Researcher: How does an antibody grip a surface where acidic side chains, hydrophobic helix residues and exposed loop backbone lie close together? Covering it displaces water, so buried polar groups need new partners. The target is a putative transcriptional regulator from Lactococcus, possibly one domain of it.

Target: MEQESKFYLRLKSLSSDLGKSINQVEKELGYSRNALHNYNENHMPSALRLIELSDYFEVSPNYLIGKSDVLNSNKLCLNDMFDNLSLNEKMELFSICTRWVISKGEA

Starting antibody Fv: VH: QVQLVQSGAEVKKPGASVKVSCKASGYDFFYRHIHWVRQAPGQGLEWMGRISAYFGLTKYAPRLQDRVTMTRDTSTSTVYMELSSLRSEDTAVYYCARLSEMEQYLDDVWGQGTTVTVSS VL: DVVMTQSPLSLPVTLGQPASISCKSSQSLVNYNGDNVLNWFQQRPGQSPRRLIYKASTLDSGVPDRFSGSGSGTDFTLKISRVEAEDVGVYYCMQRWFSPVTFGQGTRLEIK

Backbone model:
Amino acid sequence: MEQESKFYLRLKSLSSDLGKSINQVEKELGYSRNALHNYNENHMPSALRLIELSDYFEVSPNYLIGKSDVLNSNKLCLNDMFDNLSLNEKMELFSICTRWVISKGEA
Amino acid sequence: QVQLVQSGAEVKKPGASVKVSCKASGYDFFYRHIHWVRQAPGQGLEWMGRISAYFGLTKYAPRLQDRVTMTRDTSTSTVYMELSSLRSEDTAVYYCARLSEMEQYLDDVWGQGTTVTVSS
Amino acid sequence: DVVMTQSPLSLPVTLGQPASISCKSSQSLVNYNGDNVLNWFQQRPGQSPRRLIYKASTLDSGVPDRFSGSGSGTDFTLKISRVEAEDVGVYYCMQRWFSPVTFGQGTRLEIK
């Protein structure tokens, strides 16, 4: 039975989006062979490694570790952004949008 | 709308330093690389380096690495490029740009350019 | 450093006629997915550069379809099917598959 962490699946997907193998990413970051492959068993990266990967791929650390499904893109899909917000974030966004709509209706 | 707005033109003497700012507005500042590209009068484009806007991690062109320093201020969404030991050949327009390797997800955005003139 | 070589460096064109710009890289720009990682930029007089094409042939958003890109490996071409007055400027190919990022010398397109 194959078990791959969300973190590892996202590493594979991002590497593929860049046209690179995991081994090439390891080499370019100066990691030892298989350093990133070892995360396929649901291990979490250190804070330093998470920062380096976030910088390398230009994505949020929360996306990499599965706390968010939002890639940082100026062509954002609002539904995907909304779905990946925490409950508190969703409630705050709703309040912001509601206040904006009310102010435009009064104008 | 994502915009990169740069500081104004500068005139410097040889041997001085110049620090150009690039302020980002819009959604996507934090996890992006901001690149610096310069263009001498009548010449082509030369990549100088990039900085991770949120993390402050830098990569510089080998030709300039001894003289260029890039920093950022996350509270103002601003990155800075400082070039020291200026020479007359450093006279150029300096651009900041958001250039992403994941082009299918992000448009490139360029600042308006900052003219730096180095003259005795 | 990967050298990007453009030809011609100066390209006078009659309005309404096609234009073609060549770019050669000193190394193959094919990634592991088989995509050609080559960008084309336009710089109009007095303006910042603007990306036209990425991955050799994909038009960036808002770019008129009279622009097209082709090529693979080390040899790439930017074409304008019908040159308009607004197309005047300098065109650059760029690669960032290898570090450092490098540009071609630029091709100045002019209306004759």
């Amino acid at each position: 039975m194959e078990q791959e962490s969300k973190f590892y699946l996202r590493l594979k997907s991002l590497s593929s989006d860049l046209g690179k193998s995991i081994n090439q990413v390891e080499k370019e970051l100066g990691y030892s062979r298989n350093a990133l492959h070892n995360y396929n068993e649901n291990h979490m990266p250190s804070a330093l490694r998470l920062i380096e990967l976030s910088d390398y791929f230009e994505v949020s650390p929360n996306y990499l570790i599965g706390k968010s499904d939002v890639l940082n893109s100026n062509k954002l899909c609002l539904n995907d952004m909304f779905d990946n917000l925490s409950l508190n974030e969703k409630m705050e966004l709703f309040s912001i949008c509601t206040r904006w709509v009310i102010s435009k209706g009064e104008a | 709308q994502v915009q990169l707005v740069q500081s104004g033109a500068e005139v410097k003497k040889p041997g001085a330093s110049v620090k150009v700012s690039c302020k980002a507005s819009g959604y996507d500042f934090f996890y992006r690389h901001i690149h610096w590209v310069r263009q001498a009068p009548g010449q082509g484009l030369e990549w100088m380096g990039r900085i991770s806007a949120y993390f402050g991690l830098t990569k510089y062109a080998p030709r300039l690495q001894d003289r260029v320093t890039m920093t950022r201020d996350t509270s103002t969404s601003t990155v800075y490029m400082e070039l020291s030991s200026l020479r007359s050949e450093d006279t150029a327009v300096y651009y900041c740009a958001r250039l992403s390797e994941m082009e299918q997800y992000l448009d490139d955005v360029w600042g308006q350019g900052t003219t730096v003139t180095v003259s005795s | 450093d990967v050298v990007m070589t453009q030809s011609p460096l100066s390209l006078p064109v009659t309005l309404g006629q096609p234009a073609s710009i060549s770019c050669k890289s000193s190394q193959s720009l094919v990634n592991y997915n088989g995509d050609n990682v080559l960008n084309w930029f336009q710089q109009r007089p007095g303006q910042s550069p603007r990306r036209l094409i990425y991955k050799a042939s994909t038009l960036d958003s808002g770019v008129p379809d009279r622009f097209s890109g082709s090529g693979s490996g080390t040899d790439f071409t930017l074409k304008i099917s019908r040159v308009e007055a607004e197309d005047v400027g300098v065109y650059y190919c760029m690669q960032r598959w290898f570090s450092p990022v490098t540009f071609g010398q630029g091709t100045r397109l002019e209306i004759k």

Modeller: The structures and outcomes here are all computed, and none has been confirmed by experiment. Numbering is sequential along each chain, and antibody residues are marked heavy or light. At the start, heavy H33, R50 and S52 make polar contacts with target D55, heavy M102 rests against target L14 and L18, and light CDR-L1 meets the loop around target G19.

Researcher: What does heavy F55H do?

Modeller: Predicted binding is reduced. Heavy F55, in CDR-H2, lies against target I51, S54 and D55, whereas the mutant cannot be placed reliably. A smaller, more polar ring probably suits this helix face less well.

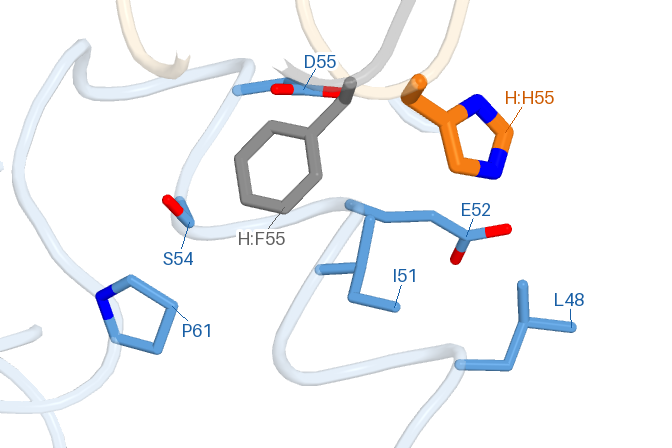
Heavy F55H near target I51, S54 and D55, with the old side chain gray, the new one orange and target residues blue. These views use one predicted model apiece and draw its polar contacts as dashes; the text goes by what most predictions agree on, which may be fewer bonds.

Researcher: And heavy S100I, in CDR-H3?

Modeller: Predicted binding is essentially unchanged. Serine only grazes target E58, and isoleucine finds no consistent partner. Elsewhere, heavy Y31 gains contact with target N74 while heavy R32 leaves target N72.

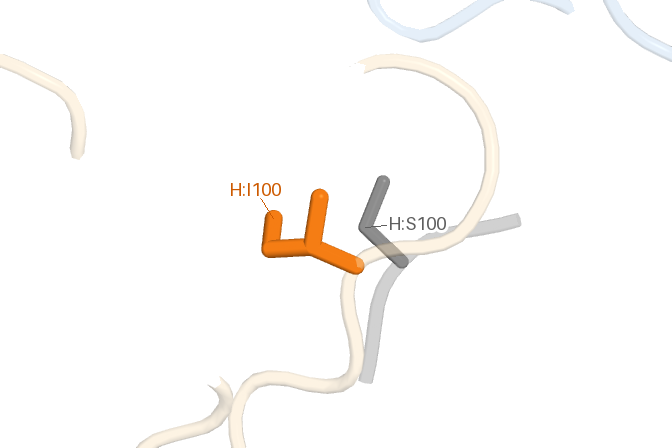
Heavy S100I, with the old binder overlaid on the new pose and no target residue near enough to draw.

Researcher: How does light N33L fare?

Modeller: It scores below the start. This CDR-L1 asparagine hydrogen-bonds to the backbone of target S16 and touches target G19. Leucine's side chain cannot make that bond, a plausible cause, although the mutant's pose is too uncertain to tell.

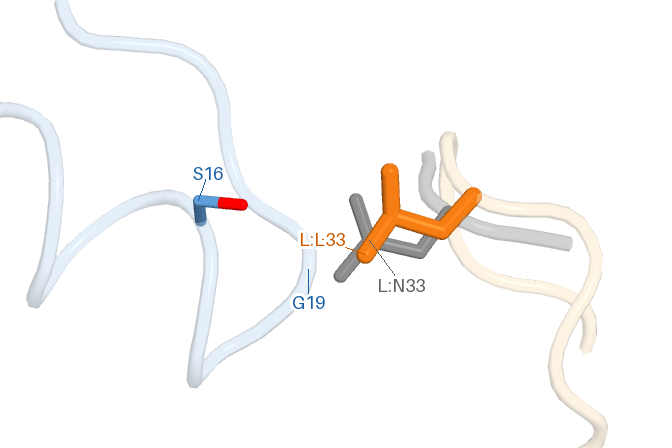
Light N33L overlaid on the earlier pose, beside target S16 and G19.

Researcher: What about heavy S100T together with light Y32H?

Modeller: The pair scores about level with the start. Threonine, like serine, just brushes target E58. Light H32 keeps tyrosine's backbone hydrogen bond to target G19 and its packing against target K20 and S21. It adds a hydrogen bond to target Q24, without evident net benefit.

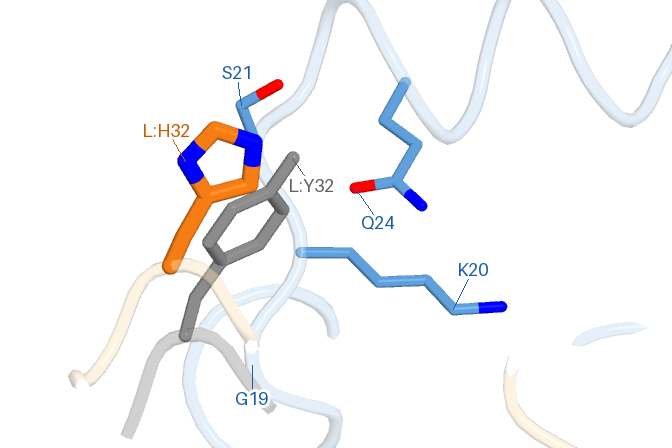
Light Y32H with target G19, K20, S21 and Q24.

Researcher: What happens with heavy Y105K?

Modeller: Predicted binding hardly moves. The CDR-H3 tyrosine hydrogen-bonds to target D17 and leans on target L71, while lysine holds no lasting contact, so those interactions appear dispensable. The start remains the working design.

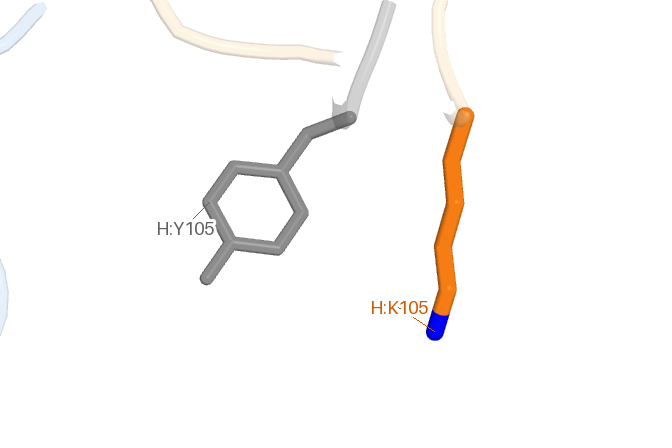
Heavy Y105K, with the old binder overlaid on the new pose and no target residue within drawing range.

Researcher: And light W97F, in CDR-L3?

Modeller: Predicted binding is improved, and this mutant becomes the working design. Tryptophan contacts target K20, while phenylalanine reaches both target G19 and K20. The smaller ring may settle more neatly against this loop. Heavy R32 meanwhile loses contact with target N72.

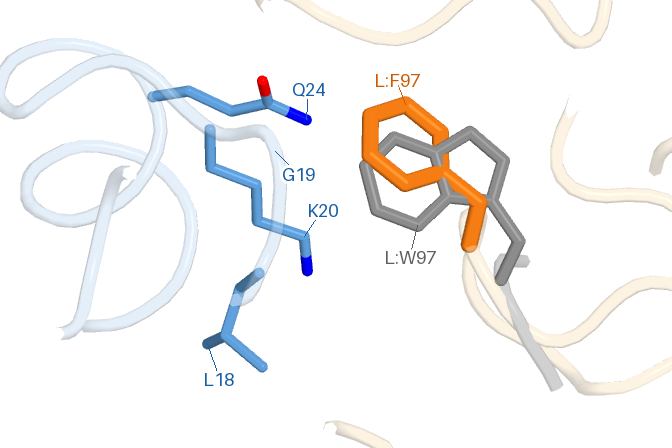
Light W97F with target L18, G19, K20 and Q24.

Researcher: What does heavy L106E do on that background?

Modeller: It is computed to be strongly unfavorable. This CDR-H3 leucine touches target N74 at the start but has no stable contact in the working design, and the mutant lacks a dependable pose. The contacts therefore don't explain the drop. Added charge might disturb the loop or repel the target's acidic residues.

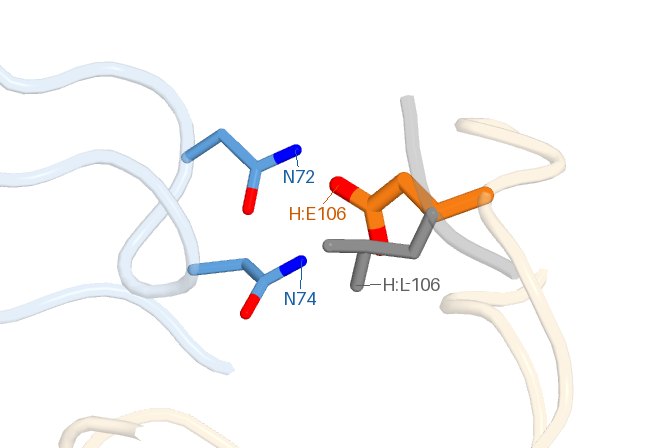
Heavy L106E overlaid on the earlier pose, near target N72 and N74.

Researcher: How about heavy Y27A, in CDR-H1?

Modeller: It scores above the working design and is carried forward. The tyrosine's initial contacts with target L76 and M81 are already absent before this mutation. With alanine, the backbone hydrogen-bonds to target N74, so removing bulk may let the main chain approach.

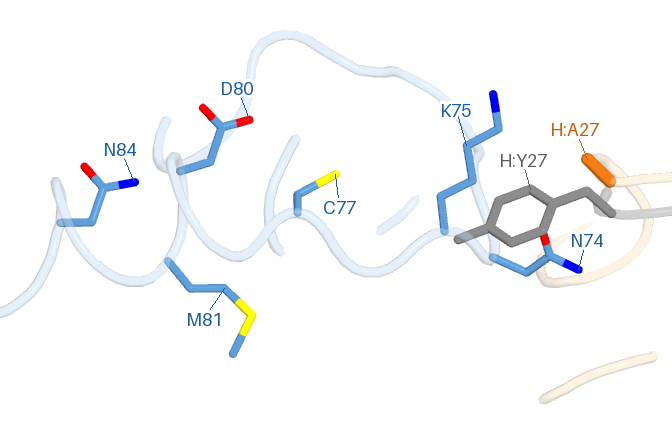
Heavy Y27A with target N74, K75, C77 and M81.

Researcher: What about heavy Y105L?

Modeller: Predicted binding is about unchanged, so tyrosine stays. In the working design it hydrogen-bonds to the backbone of target E58 and lies against target E58 and N72. Leucine only skims that area. Heavy Q104 gains a backbone hydrogen bond to target D17, but heavy E103 brings a like charge near that aspartate, and heavy Y31 loses its packing against target N72. These shifts may offset one another.

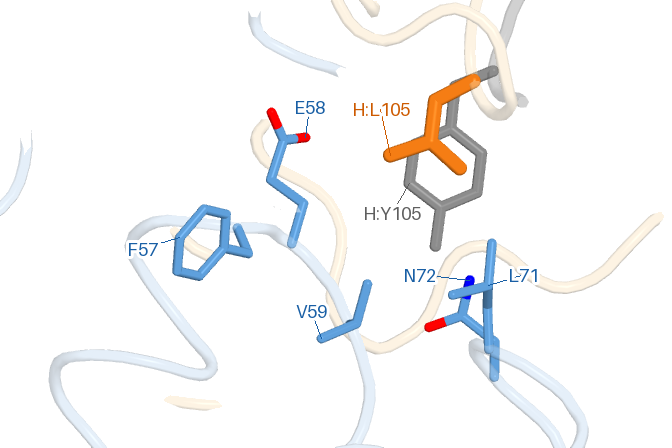
Heavy Y105L with target F57, E58, L71 and N72.

Researcher: And heavy L57F combined with heavy Q104A?

Modeller: The combination is computed to be favorable and joins the working design. In CDR-H2, leucine touches target D55, and phenylalanine extends that contact to target I51. In CDR-H3, alanine retains little of glutamine's packing against target L71. The salt bridge from heavy R50 to target D55 also disappears. Broader hydrophobic coverage could outweigh those losses, but neither mutation can be credited alone.

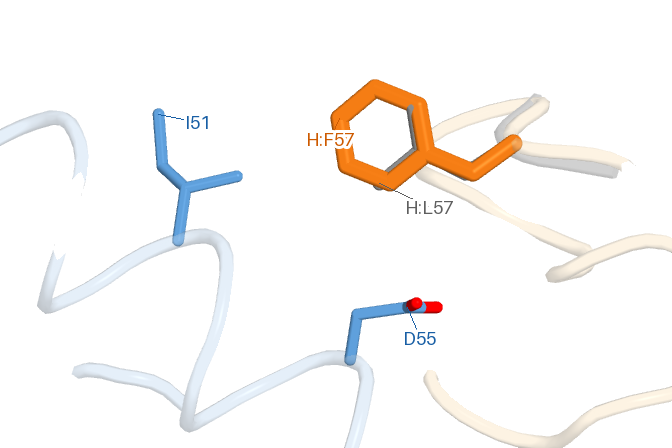
Heavy L57F beside target I51 and D55, with the old binder overlaid on the new pose.

Researcher: What comes of light Y32I?

Modeller: It scores about the same and is not kept. Isoleucine preserves the backbone hydrogen bond to target G19 and packs along target G19, K20 and S21. Light F97 gains contact with target G19, while heavy M102 loses target L14. A main-chain bond needs no particular side chain, which may explain the tolerance here.

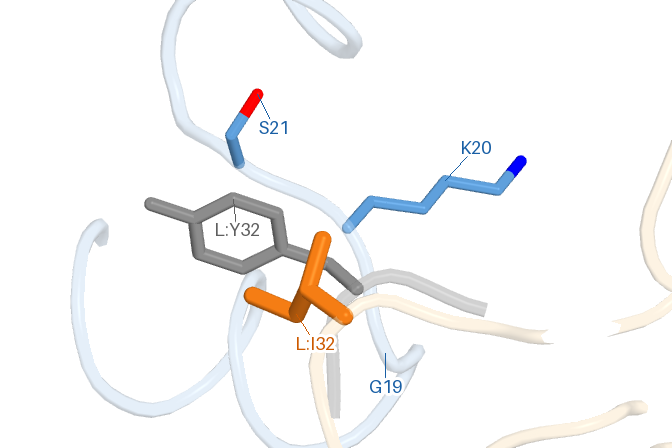
Light Y32I with target G19, K20 and S21.

Researcher: How do heavy A27V and heavy Y54F fare together?

Modeller: Predicted binding is much the same, and the working design stands. Valine, like alanine in this comparison, scarcely reaches target N74, and neither ring at heavy 54 engages the target consistently. Heavy Y105 picks up contacts with target E58, while heavy M102 loses target L14.

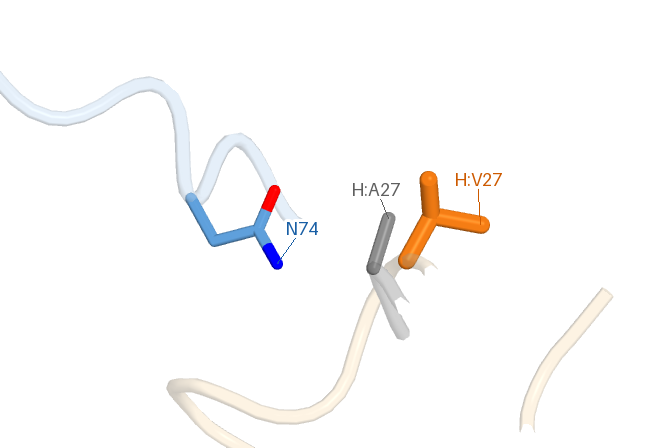
Heavy A27V beside target N74.

Researcher: What does heavy F55Y do?

Modeller: It is computed to be roughly neutral, so phenylalanine stays. Tyrosine keeps the packing against target I51, S54 and D55 and adds a hydrogen bond to target S54, while heavy Y105 gains contacts with target E58. Together with the histidine mutant, this suggests that the six-membered ring matters more than an extra polar group.

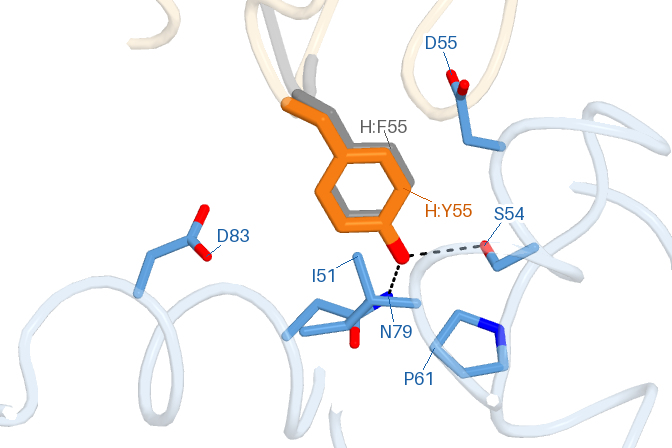
Heavy F55Y with target I51, S54, D55 and P61.

Researcher: And heavy S52H with heavy Y105E?

Modeller: That mutant scores far below the working design. Heavy S52 normally hydrogen-bonds to target D55 and heavy Y105 rests on target L71, but no trustworthy pose emerges with both replaced. Histidine may crowd target D55, or glutamate may be repelled by target E58. Their effects cannot be separated, since tolerance of lysine and leucine at heavy 105 need not extend to an acid.

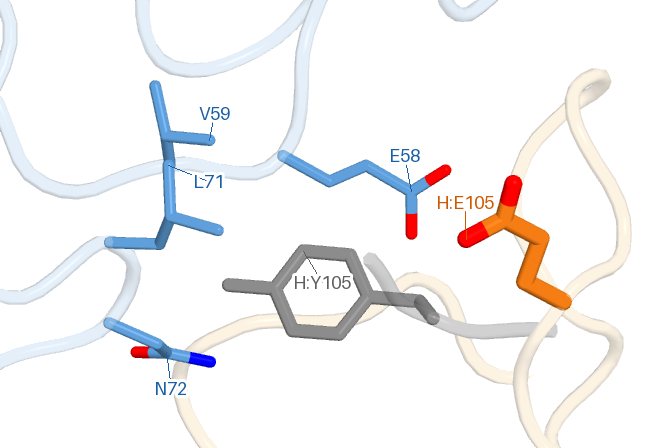
Heavy Y105E overlaid on the earlier pose, near target E58, V59, L71 and N72.

Researcher: What about heavy D28N, in CDR-H1?

Modeller: Predicted binding is effectively unchanged, and aspartate stays. Its hydrogen bond to target N72 gives way to glancing contact with target N72 and N74. Elsewhere, the backbones of heavy E103 and A104 hydrogen-bond to target D17, heavy Y105 bonds to the backbone of target E58, and heavy M102 leaves target L14. The gains and losses may balance.

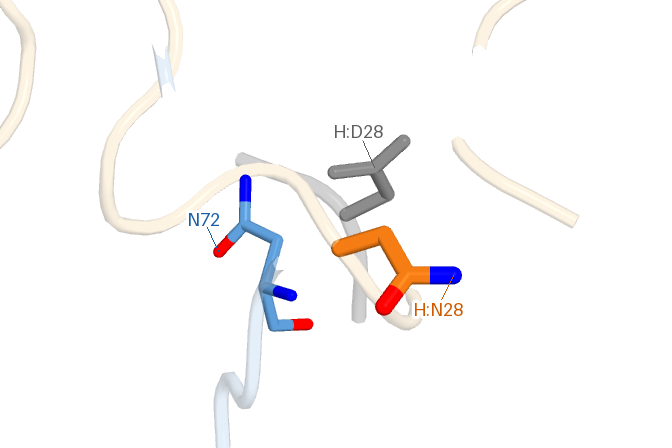
Heavy D28N beside target N72.

Researcher: Which variant ranks highest overall?

Modeller: The one carrying light W97F with heavy Y27A, L57F and Q104A. It scores far above the start, and its predicted interface is moderately confident.

Its sequence: VH: QVQLVQSGAEVKKPGASVKVSCKASGADFFYRHIHWVRQAPGQGLEWMGRISAYFGFTKYAPRLQDRVTMTRDTSTSTVYMELSSLRSEDTAVYYCARLSEMEAYLDDVWGQGTTVTVSS VL: DVVMTQSPLSLPVTLGQPASISCKSSQSLVNYNGDNVLNWFQQRPGQSPRRLIYKASTLDSGVPDRFSGSGSGTDFTLKISRVEAEDVGVYYCMQRFFSPVTFGQGTRLEIK

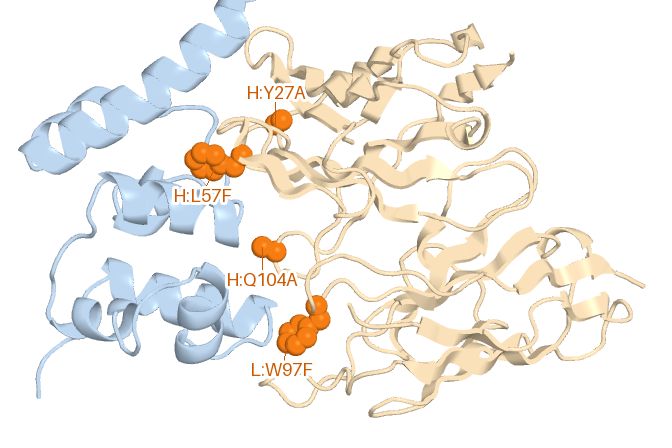
The whole final complex, with the target pale blue, the binder pale orange and side chains that differ from the start as orange spheres.

Researcher: So what does this target want from a binder?

Modeller: The predictions favor aromatic cover over target I51 and D55: phenylalanine or tyrosine at heavy 55, and phenylalanine at heavy 57, the latter supported only alongside heavy A104. Heavy H33 and S52 supply hydrogen bonds to target D55. Heavy R32 forms a salt bridge with target E58, heavy Y31 covers target V59 to P61, and heavy M102 meets target L14 and L18, though no mutant tests heavy 31 to 33 or 102.

Around target G19, they favor phenylalanine over tryptophan at light 97 and a hydrogen-bonding asparagine at light 33, while light 32 accepts varied side chains that keep its backbone bond. Near target N74, a small residue is preferred at heavy 27.

They disfavor histidine at heavy 55, leucine at light 33, glutamate at heavy 106, and heavy S52H paired with heavy Y105E. An added hydrogen bond does not by itself ensure better predicted binding.